# Designing a nanobody against neuroplastin

The target is an Ig-like domain of human neuroplastin.

Target sequence: PRIVTSEEVIIRDSPVLPVTLQCNLTSSSHTLTYSYWTKNGVELSATRKNASNMEYRINKPRAEDSGEYHCVYHFVSAPKANATIEVK

Starting nanobody, numbered sequentially rather than by an antibody scheme: QLQLVESGGGLVQAGGSLRLSCTASGSVHEEGWFRQGPGKEREFVAVINTRNGGTYYVDSVKGRFTISRDNAKNTLYLQMNSLKSEDTAVYYCAAELGGELAFDYWGKGTRVTVSS

Here is the predicted structure of the unmutated complex.
């Protein structure tokens, strides 16, 4: 599987502007069942969906929003796919 | 080795209800139901995260099926209401332990037949 992500985000330079993290599952030989976001290994609530294009919006970024974010894709009969976006 | 044992399948008329159960022999992280209809590929039905309770359903069962879990009994449930003939399938319990693979552990299945 192939995942295209938005760029690394640096919130210390623009803390008042909203930030949107994006992942797009652009190719996979396996059927997607569901997807979600994690921050530092912990699933972010209400992010489960079945979509190749995934967004996570941080409206008013603060220092505590920094971390390793992952978009995670589950398939029926294949290993999970994920990609990392750093917010620092 | 983690074991998953389904029960509760049977023959039911369209519009009826069934409740499936799946007992796991050990701790699981994600647990869910898949089904395989006659001559069809296995398809996802519903999933629940055992720690935060998050659920997700395939669109065709949304509003009719409810996934739930009794963590004390280590038992997964699927309440199936308003059953349709297209729900006829072998239903499999599946589990994932938080590793790299999605669903590594599978039960042997329980058959559901919906007659019209």
């Amino acid at each position: 599987p192939r995942i295209v992500t938005s760029e690394e985000v640096i919130i210390r330079d623009s803390p008042v502007l909203p930030v949107t993290l994006q992942c797009n599952l652009t190719s996979s030989s396996h059927t997607l069942t569901y997807s979600y976001w994690t921050k530092n290994g912990v699933e972010l609530s209400a992010t489960r969906k079945n979509a190749s294009n995934m967004e996570y919006r941080i409206n008013k970024p603060r220092a505590e929003d920094s971390g390793e974010y992952h978009c995670v894709y589950h398939f029926v009969s294949a290993p999970k796919a994920n990609a990392t976006i750093e917010v620092k | 080795q983690l074991q998953l044992v389904e029960s509760g399948g049977g023959l039911v008329q369209a519009g009826g209800s069934l409740r499936l159960s799946c007992t796991a022999s050990g701790s699981v992280h994600e647990e869910g139901w898949f089904r395989q209809g006659p001559g069809k590929e296995r398809e996802f039905v519903a999933v629940i995260n055992t720690r935060n309770g998050g659920t997700y359903y395939v669109d065709s069962v949304k509003g009719r099926f409810t996934i739930s879990r009794d963590n004390a009994k280590n038992t997964l449930y699927l309440q199936m209401n308003s059953l349709k003939s297209e729900d006829t399938a072998v239903y499999y319990c599946a589990a994932e332990l938080g590793g790299e693979l999605a669903f590594d552990y599978w039960g042997k299945g329980t058959r559901v037949t919906v007659s019209s």

All structures and outcomes below are predictions from a model, and none has been tested by experiment.

## The binder's recognition loops

The first mutant combines Thr50Trp, in the binder's second recognition loop (CDR2), with Asp104Ser, in its third (CDR3). Neither original residue has identifiable contacts, because the starting design cannot be placed reliably on the target. The mutant's affinity probably stays level with that of the start, and its placement is also uncertain. The start remains the incumbent, the best design so far and the parent of the next mutant.

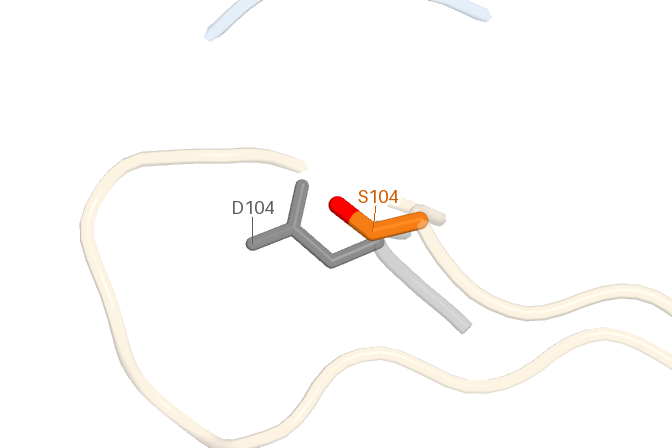
Asp104Ser, with no target residue near enough to draw; close-ups show the old side chain in gray, the new one in orange and target residues in blue. Only one of the repeated predictions is pictured each time, with dashes for its possible hydrogen bonds; the text goes by what most predictions agree on, which may be fewer bonds.

Glu31Met replaces an acidic CDR1 residue, whose partners are likewise unknown, with a flexible nonpolar one. Against the target, this mutant is predicted to perform on par with the incumbent. There is still no dependable complex to interpret, and the change is dropped.

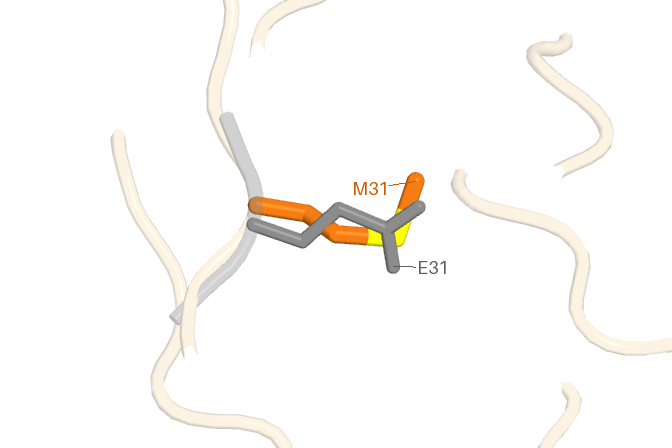
Glu31Met, with no target residue within drawing distance.

Gly98Glu adds an acidic side chain in CDR3, again where no contacts can be assigned. The change is predicted to make the nanobody a better binder than the incumbent. A credible binding orientation now emerges, although Glu98 itself makes no consistent contact with the target. The benefit may be indirect: glycine allows unusual backbone freedom, and replacing it could steady the loop. Gly98Glu is carried forward.

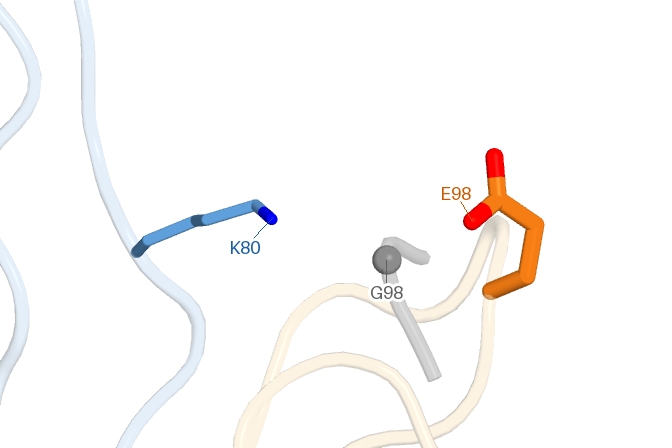
Gly98Glu, shown with target Lys80.

## Around target Lys80 and Tyr34

Leu101Tyr alters a CDR3 residue that rests against target Pro79 and shares a backbone-to-backbone hydrogen bond with target Lys80. The mutant's affinity is estimated to be close to that of the incumbent. Tyrosine keeps both interactions, presumably because the hydrogen bond needs no side-chain atoms and a ring covers proline about as well as leucine does. Leu101 stays.

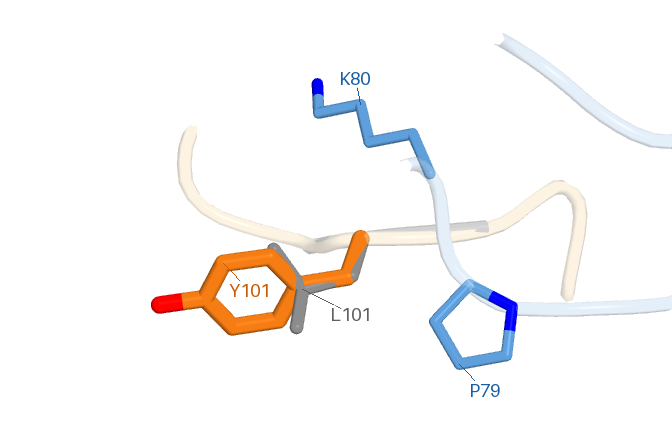
Leu101Tyr beside target Pro79 and Lys80.

The next mutant pairs Tyr56His with Glu96Arg. Binder Tyr56, at the end of CDR2, lies against target Tyr34, Arg48, Lys49 and Asn50 and hydrogen-bonds to the Asn50 backbone. Binder Glu96, in CDR3, forms a salt bridge with target Lys80. For this mutant, predicted association is strongly disfavored relative to the incumbent, and no reliable complex remains. Histidine may be too short to span tyrosine's partners, or arginine may be repelled by the lysine, but the effects cannot be separated. Neither change is kept.

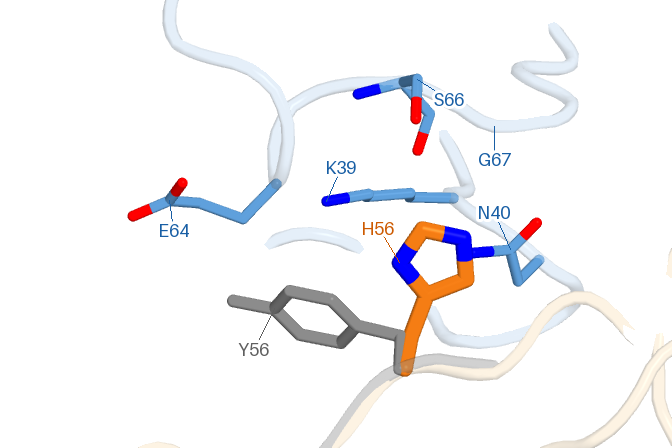
Tyr56His, with the previous binder superimposed on the new pose and target Lys39, Asn40, Glu64, Ser66 and Gly67 drawn.

Ala102Glu replaces a small CDR3 residue that only grazes target Ala78 and Pro79. With this change, interaction with the target is expected to be less favorable than for the incumbent. Glutamate presses more fully against both residues, and binder Arg42 gains a hydrogen bond to target Ser77, but binder Phe103 loses its packing against target Tyr34. A charge beside this nonpolar patch may shift the loop at a cost that outweighs the new contacts. Ala102 is retained.

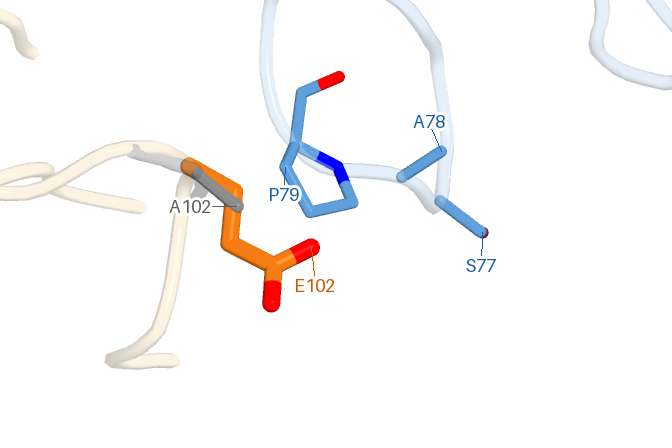
Ala102Glu with target Ser77, Ala78 and Pro79.

Phe103Leu removes the CDR3 ring that sits against target Tyr34. The mutant's predicted affinity probably sinks below the incumbent's. Leucine only brushes the tyrosine. In addition, binder Glu30 loses its hydrogen bond to that residue, and binder Phe34 no longer packs against target Val76. The larger ring therefore seems to help seat the surrounding interface, and Phe103 stays.

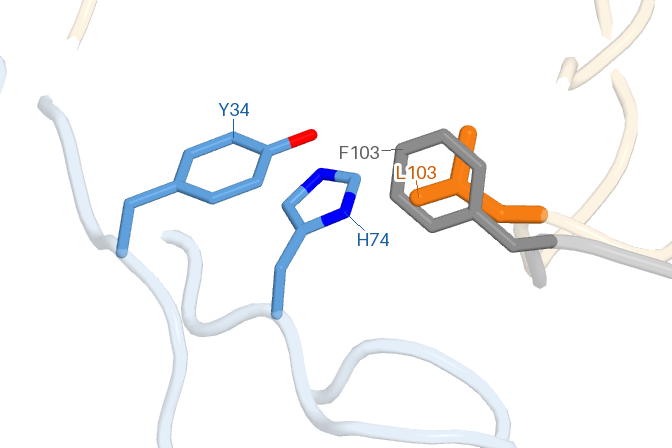
Phe103Leu with target Tyr34 and His74.

Glu96Pro changes only the binder residue that pairs with target Lys80. This mutant is predicted to perform far worse than the incumbent, and its position on the target becomes uncertain. Proline removes the charge, but it also restricts the backbone and lacks an amide hydrogen. Distortion near the base of CDR3 is thus plausible, and the result does not establish a need for the salt bridge. The change is discarded.

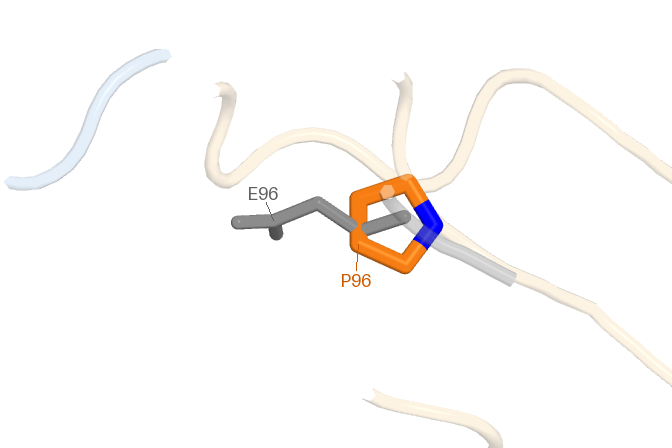
Glu96Pro, with the previous binder overlaid on the new pose and no target residue near enough to draw.

Val47Tyr and Glu96Ser come together. Binder Val47, on the strand leading into CDR2, touches target Tyr34, while binder Glu96 supplies the salt bridge. The pair is predicted to leave the nanobody a far poorer binder than the incumbent, with no trustworthy orientation. Tyrosine might crowd the space that valine fills, or serine might support CDR3 poorly. Either could be responsible, and both are dropped.

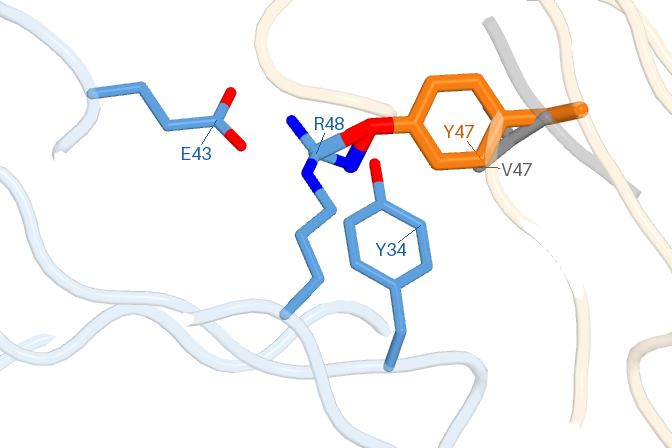
Val47Tyr with target Tyr34, Glu43 and Arg48.

Leu101Ile substitutes an isomer for the binder leucine that covers target Pro79 and bonds to the backbone of target Lys80. Affinity is estimated to be lower than the incumbent's. Isoleucine preserves those interactions and adds packing against Lys80, yet the contacts of binder Glu30 with target Tyr34 and binder Phe34 with target Val76 are lost. Unlike leucine and tyrosine, isoleucine branches next to the backbone, which may tilt the binder slightly. Leu101 remains.

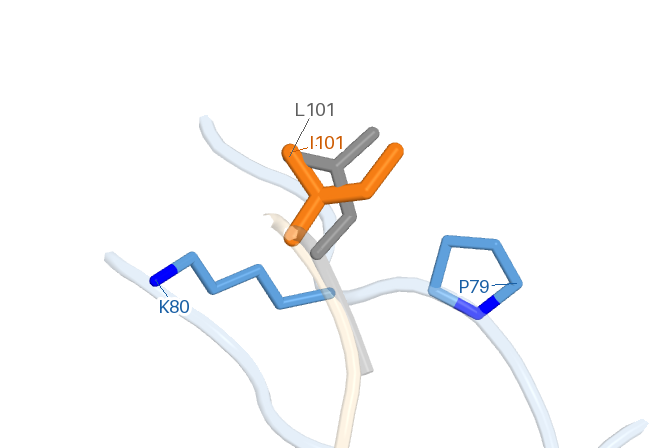
Leu101Ile beside target Pro79 and Lys80.

## CDR2 and the surface near target Arg48

Gly54Ile adds a nonpolar side chain where CDR2 makes only glancing contact with target Arg48. For the binder carrying it, modelled association is favored over that of the incumbent. Ile54 lies against target Glu43 and Arg48. Both have hydrocarbon stems beneath their charged tips, and covering these plausibly supplies the gain. The new incumbent carries Ile54 and Glu98.

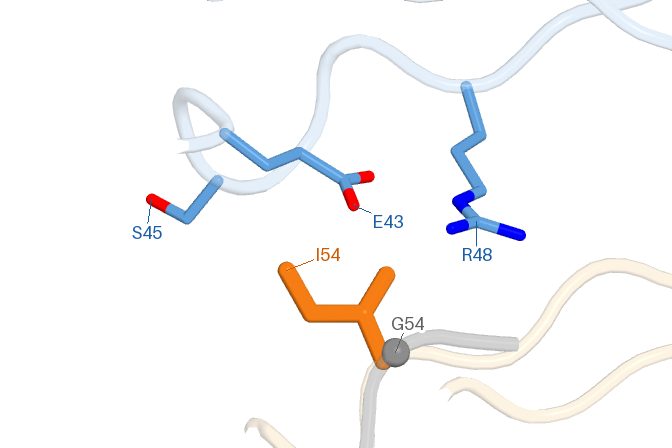
Gly54Ile with target Glu43, Ser45 and Arg48.

Ile54Phe and Gly98's replacement with arginine, now written Glu98Arg, alter both of those binder positions. Ile54 contacts target Glu43 and Arg48, whereas Glu98 has no regular partner. Interaction with the target is expected to be more favorable than for the incumbent. Phe54 keeps the isoleucine's contacts and also reaches target Ser45, while Arg98 finds no lasting contact. Broader coverage by the ring is a reasonable explanation, but neither change is tested alone. Both are carried forward.

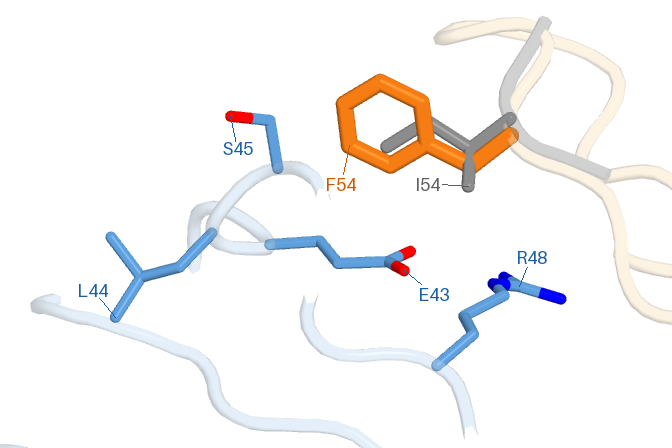
Ile54Phe with target Glu43, Leu44, Ser45 and Arg48.

## CDR3 and the adjoining framework

Ala102Met lengthens the binder side chain that lightly touches target Ala78 and Pro79. Predicted affinity probably stays level with the incumbent's. Methionine packs along target Ser77, Ala78 and Pro79, so added contact need not bring added benefit. Its tolerance suggests that glutamate's difficulty here lies in charge more than size. Ala102 stays.

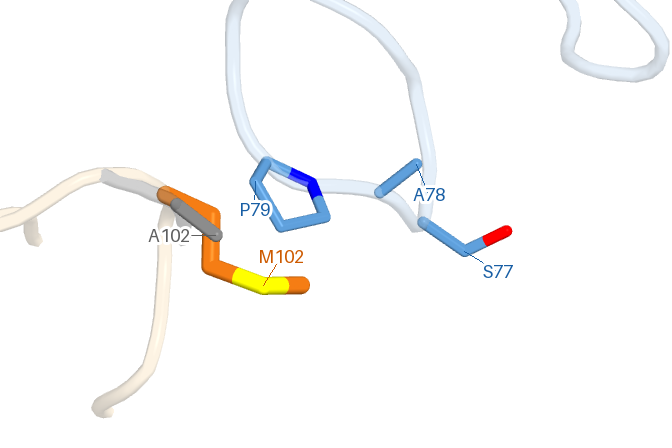
Ala102Met with target Ser77, Ala78 and Pro79.

Glu96Leu puts a nonpolar residue in place of the binder's salt-bridge partner for target Lys80. This mutant is predicted to perform better than the incumbent. Leu96 merely skims target His74, and a backbone hydrogen bond between binder Glu100 and target Lys80 disappears. However, binder Glu30 now packs against target Tyr34, and binder Leu101 against target Lys80. The salt bridge appears dispensable, perhaps because it scarcely repays the cost of stripping water from glutamate. Leucine may let the loops settle more closely without imposing proline's backbone constraint. It joins the incumbent.

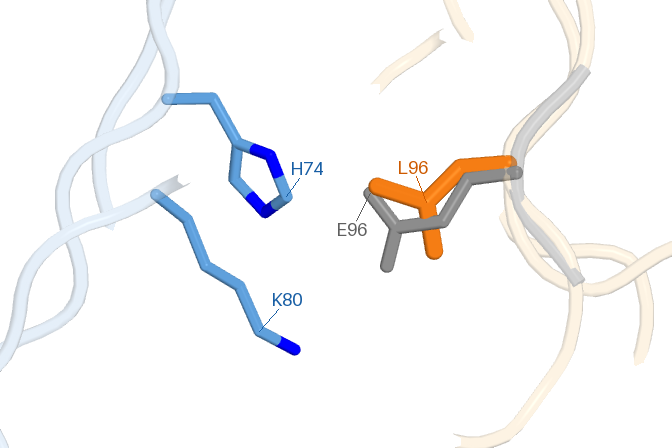
Glu96Leu with target His74 and Lys80.

Phe103Val places a short, branched side chain where the binder's ring meets target Tyr34. The change is predicted to leave the nanobody a far poorer binder than the incumbent. The complex can no longer be modelled with confidence. Together with the leucine result, this suggests that position 103 needs the reach and flat surface of phenylalanine, which is retained.

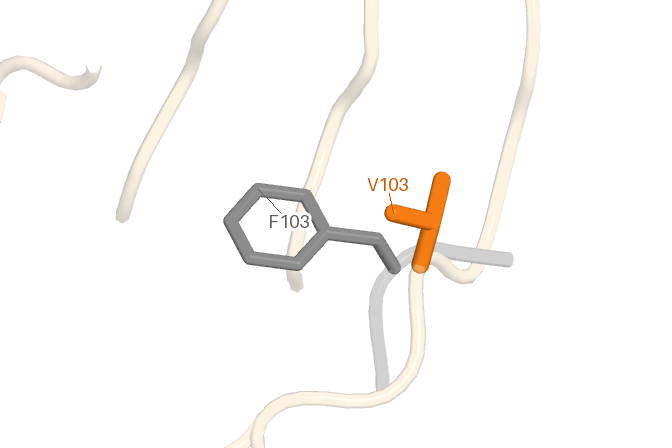
Phe103Val, with the previous binder overlaid on the new pose and no target residue within drawing distance.

Val47Phe and Leu101Trp enlarge two binder residues. Val47 contacts target Tyr34, while Leu101 lies against target Pro79 and Lys80 and bonds to the latter's backbone. The mutant's affinity is estimated to be far lower than the incumbent's, and its orientation is unresolved. Crowding at position 47 would also fit the earlier tyrosine mutant, but tryptophan could be too large at 101. Neither change is adopted.

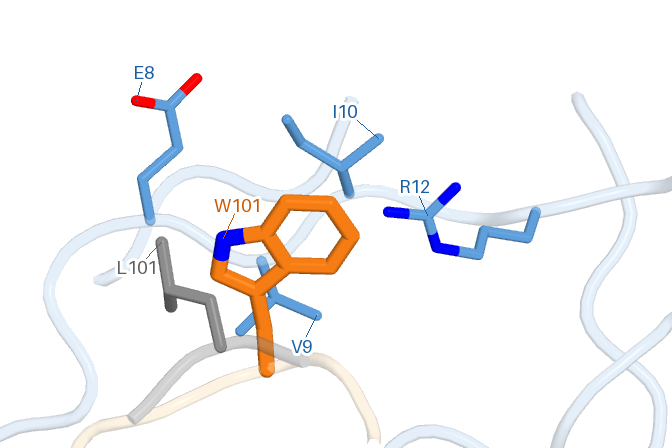
Leu101Trp, with the previous binder superimposed on the new pose and target Glu8, Val9, Ile10 and Arg12 drawn.

Tyr56Leu and Phe103Met replace two binder rings that touch target Tyr34. Tyr56 also spans target Arg48 to Asn50 and hydrogen-bonds to the Asn50 backbone. Predicted association is strongly disfavored relative to the incumbent. No dependable contacts can be read from the model. Loss of aromatic packing is a likely cause, although each change's share is unknown, and both are rejected.

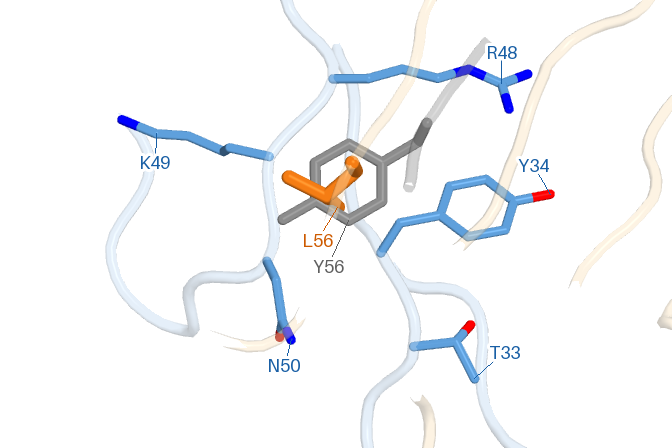
Tyr56Leu with target Thr33, Tyr34, Arg48, Lys49 and Asn50.

## The whole interface

The best design differs from the start by Gly54Phe, Glu96Leu and Gly98Arg. It is predicted to bind far better than the start, and its interface is modelled with moderate confidence.

Final sequence: QLQLVESGGGLVQAGGSLRLSCTASGSVHEEGWFRQGPGKEREFVAVINTRNGFTYYVDSVKGRFTISRDNAKNTLYLQMNSLKSEDTAVYYCAALLRGELAFDYWGKGTRVTVSS

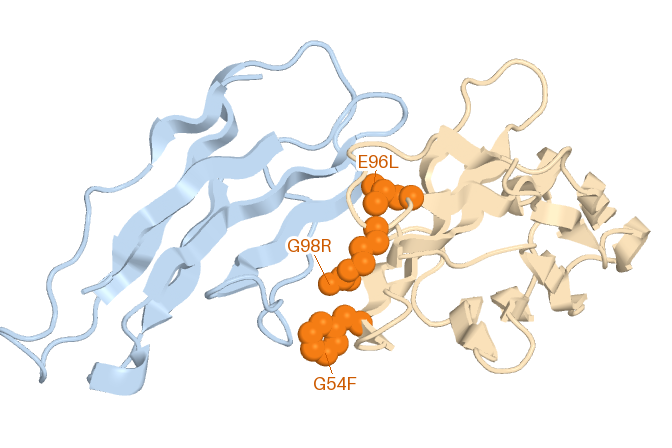
The final complex, with the target in pale blue, the binder in pale orange and side chains that differ from the start as orange spheres.

The predictions favor a binder that surrounds target Tyr34, here with Glu30, Phe44, Val47, Tyr56 and Phe103. The case for phenylalanine at 103 is the most direct, while support for tyrosine at 56 and a compact residue at 47 comes from paired changes. Nearby, a bulky nonpolar residue at binder position 54 covers target Glu43 and Arg48. Binder Asn52 hydrogen-bonds to that glutamate, and binder Glu30 forms a salt bridge with that arginine despite lying near the like charge of Glu43.

On the target loop from Val76 to Lys80, the predictions favor nonpolar packing from binder Phe34 and Leu101, together with a backbone hydrogen bond at 101, where tyrosine serves about equally well. They also favor leucine at binder position 96, an uncharged residue at 102, and a residue other than glycine at 98, where either charge appears acceptable. They argue against proline at 96, isoleucine at 101, glutamate at 102, smaller aliphatic residues at 103 and, less certainly, aromatic bulk at 47.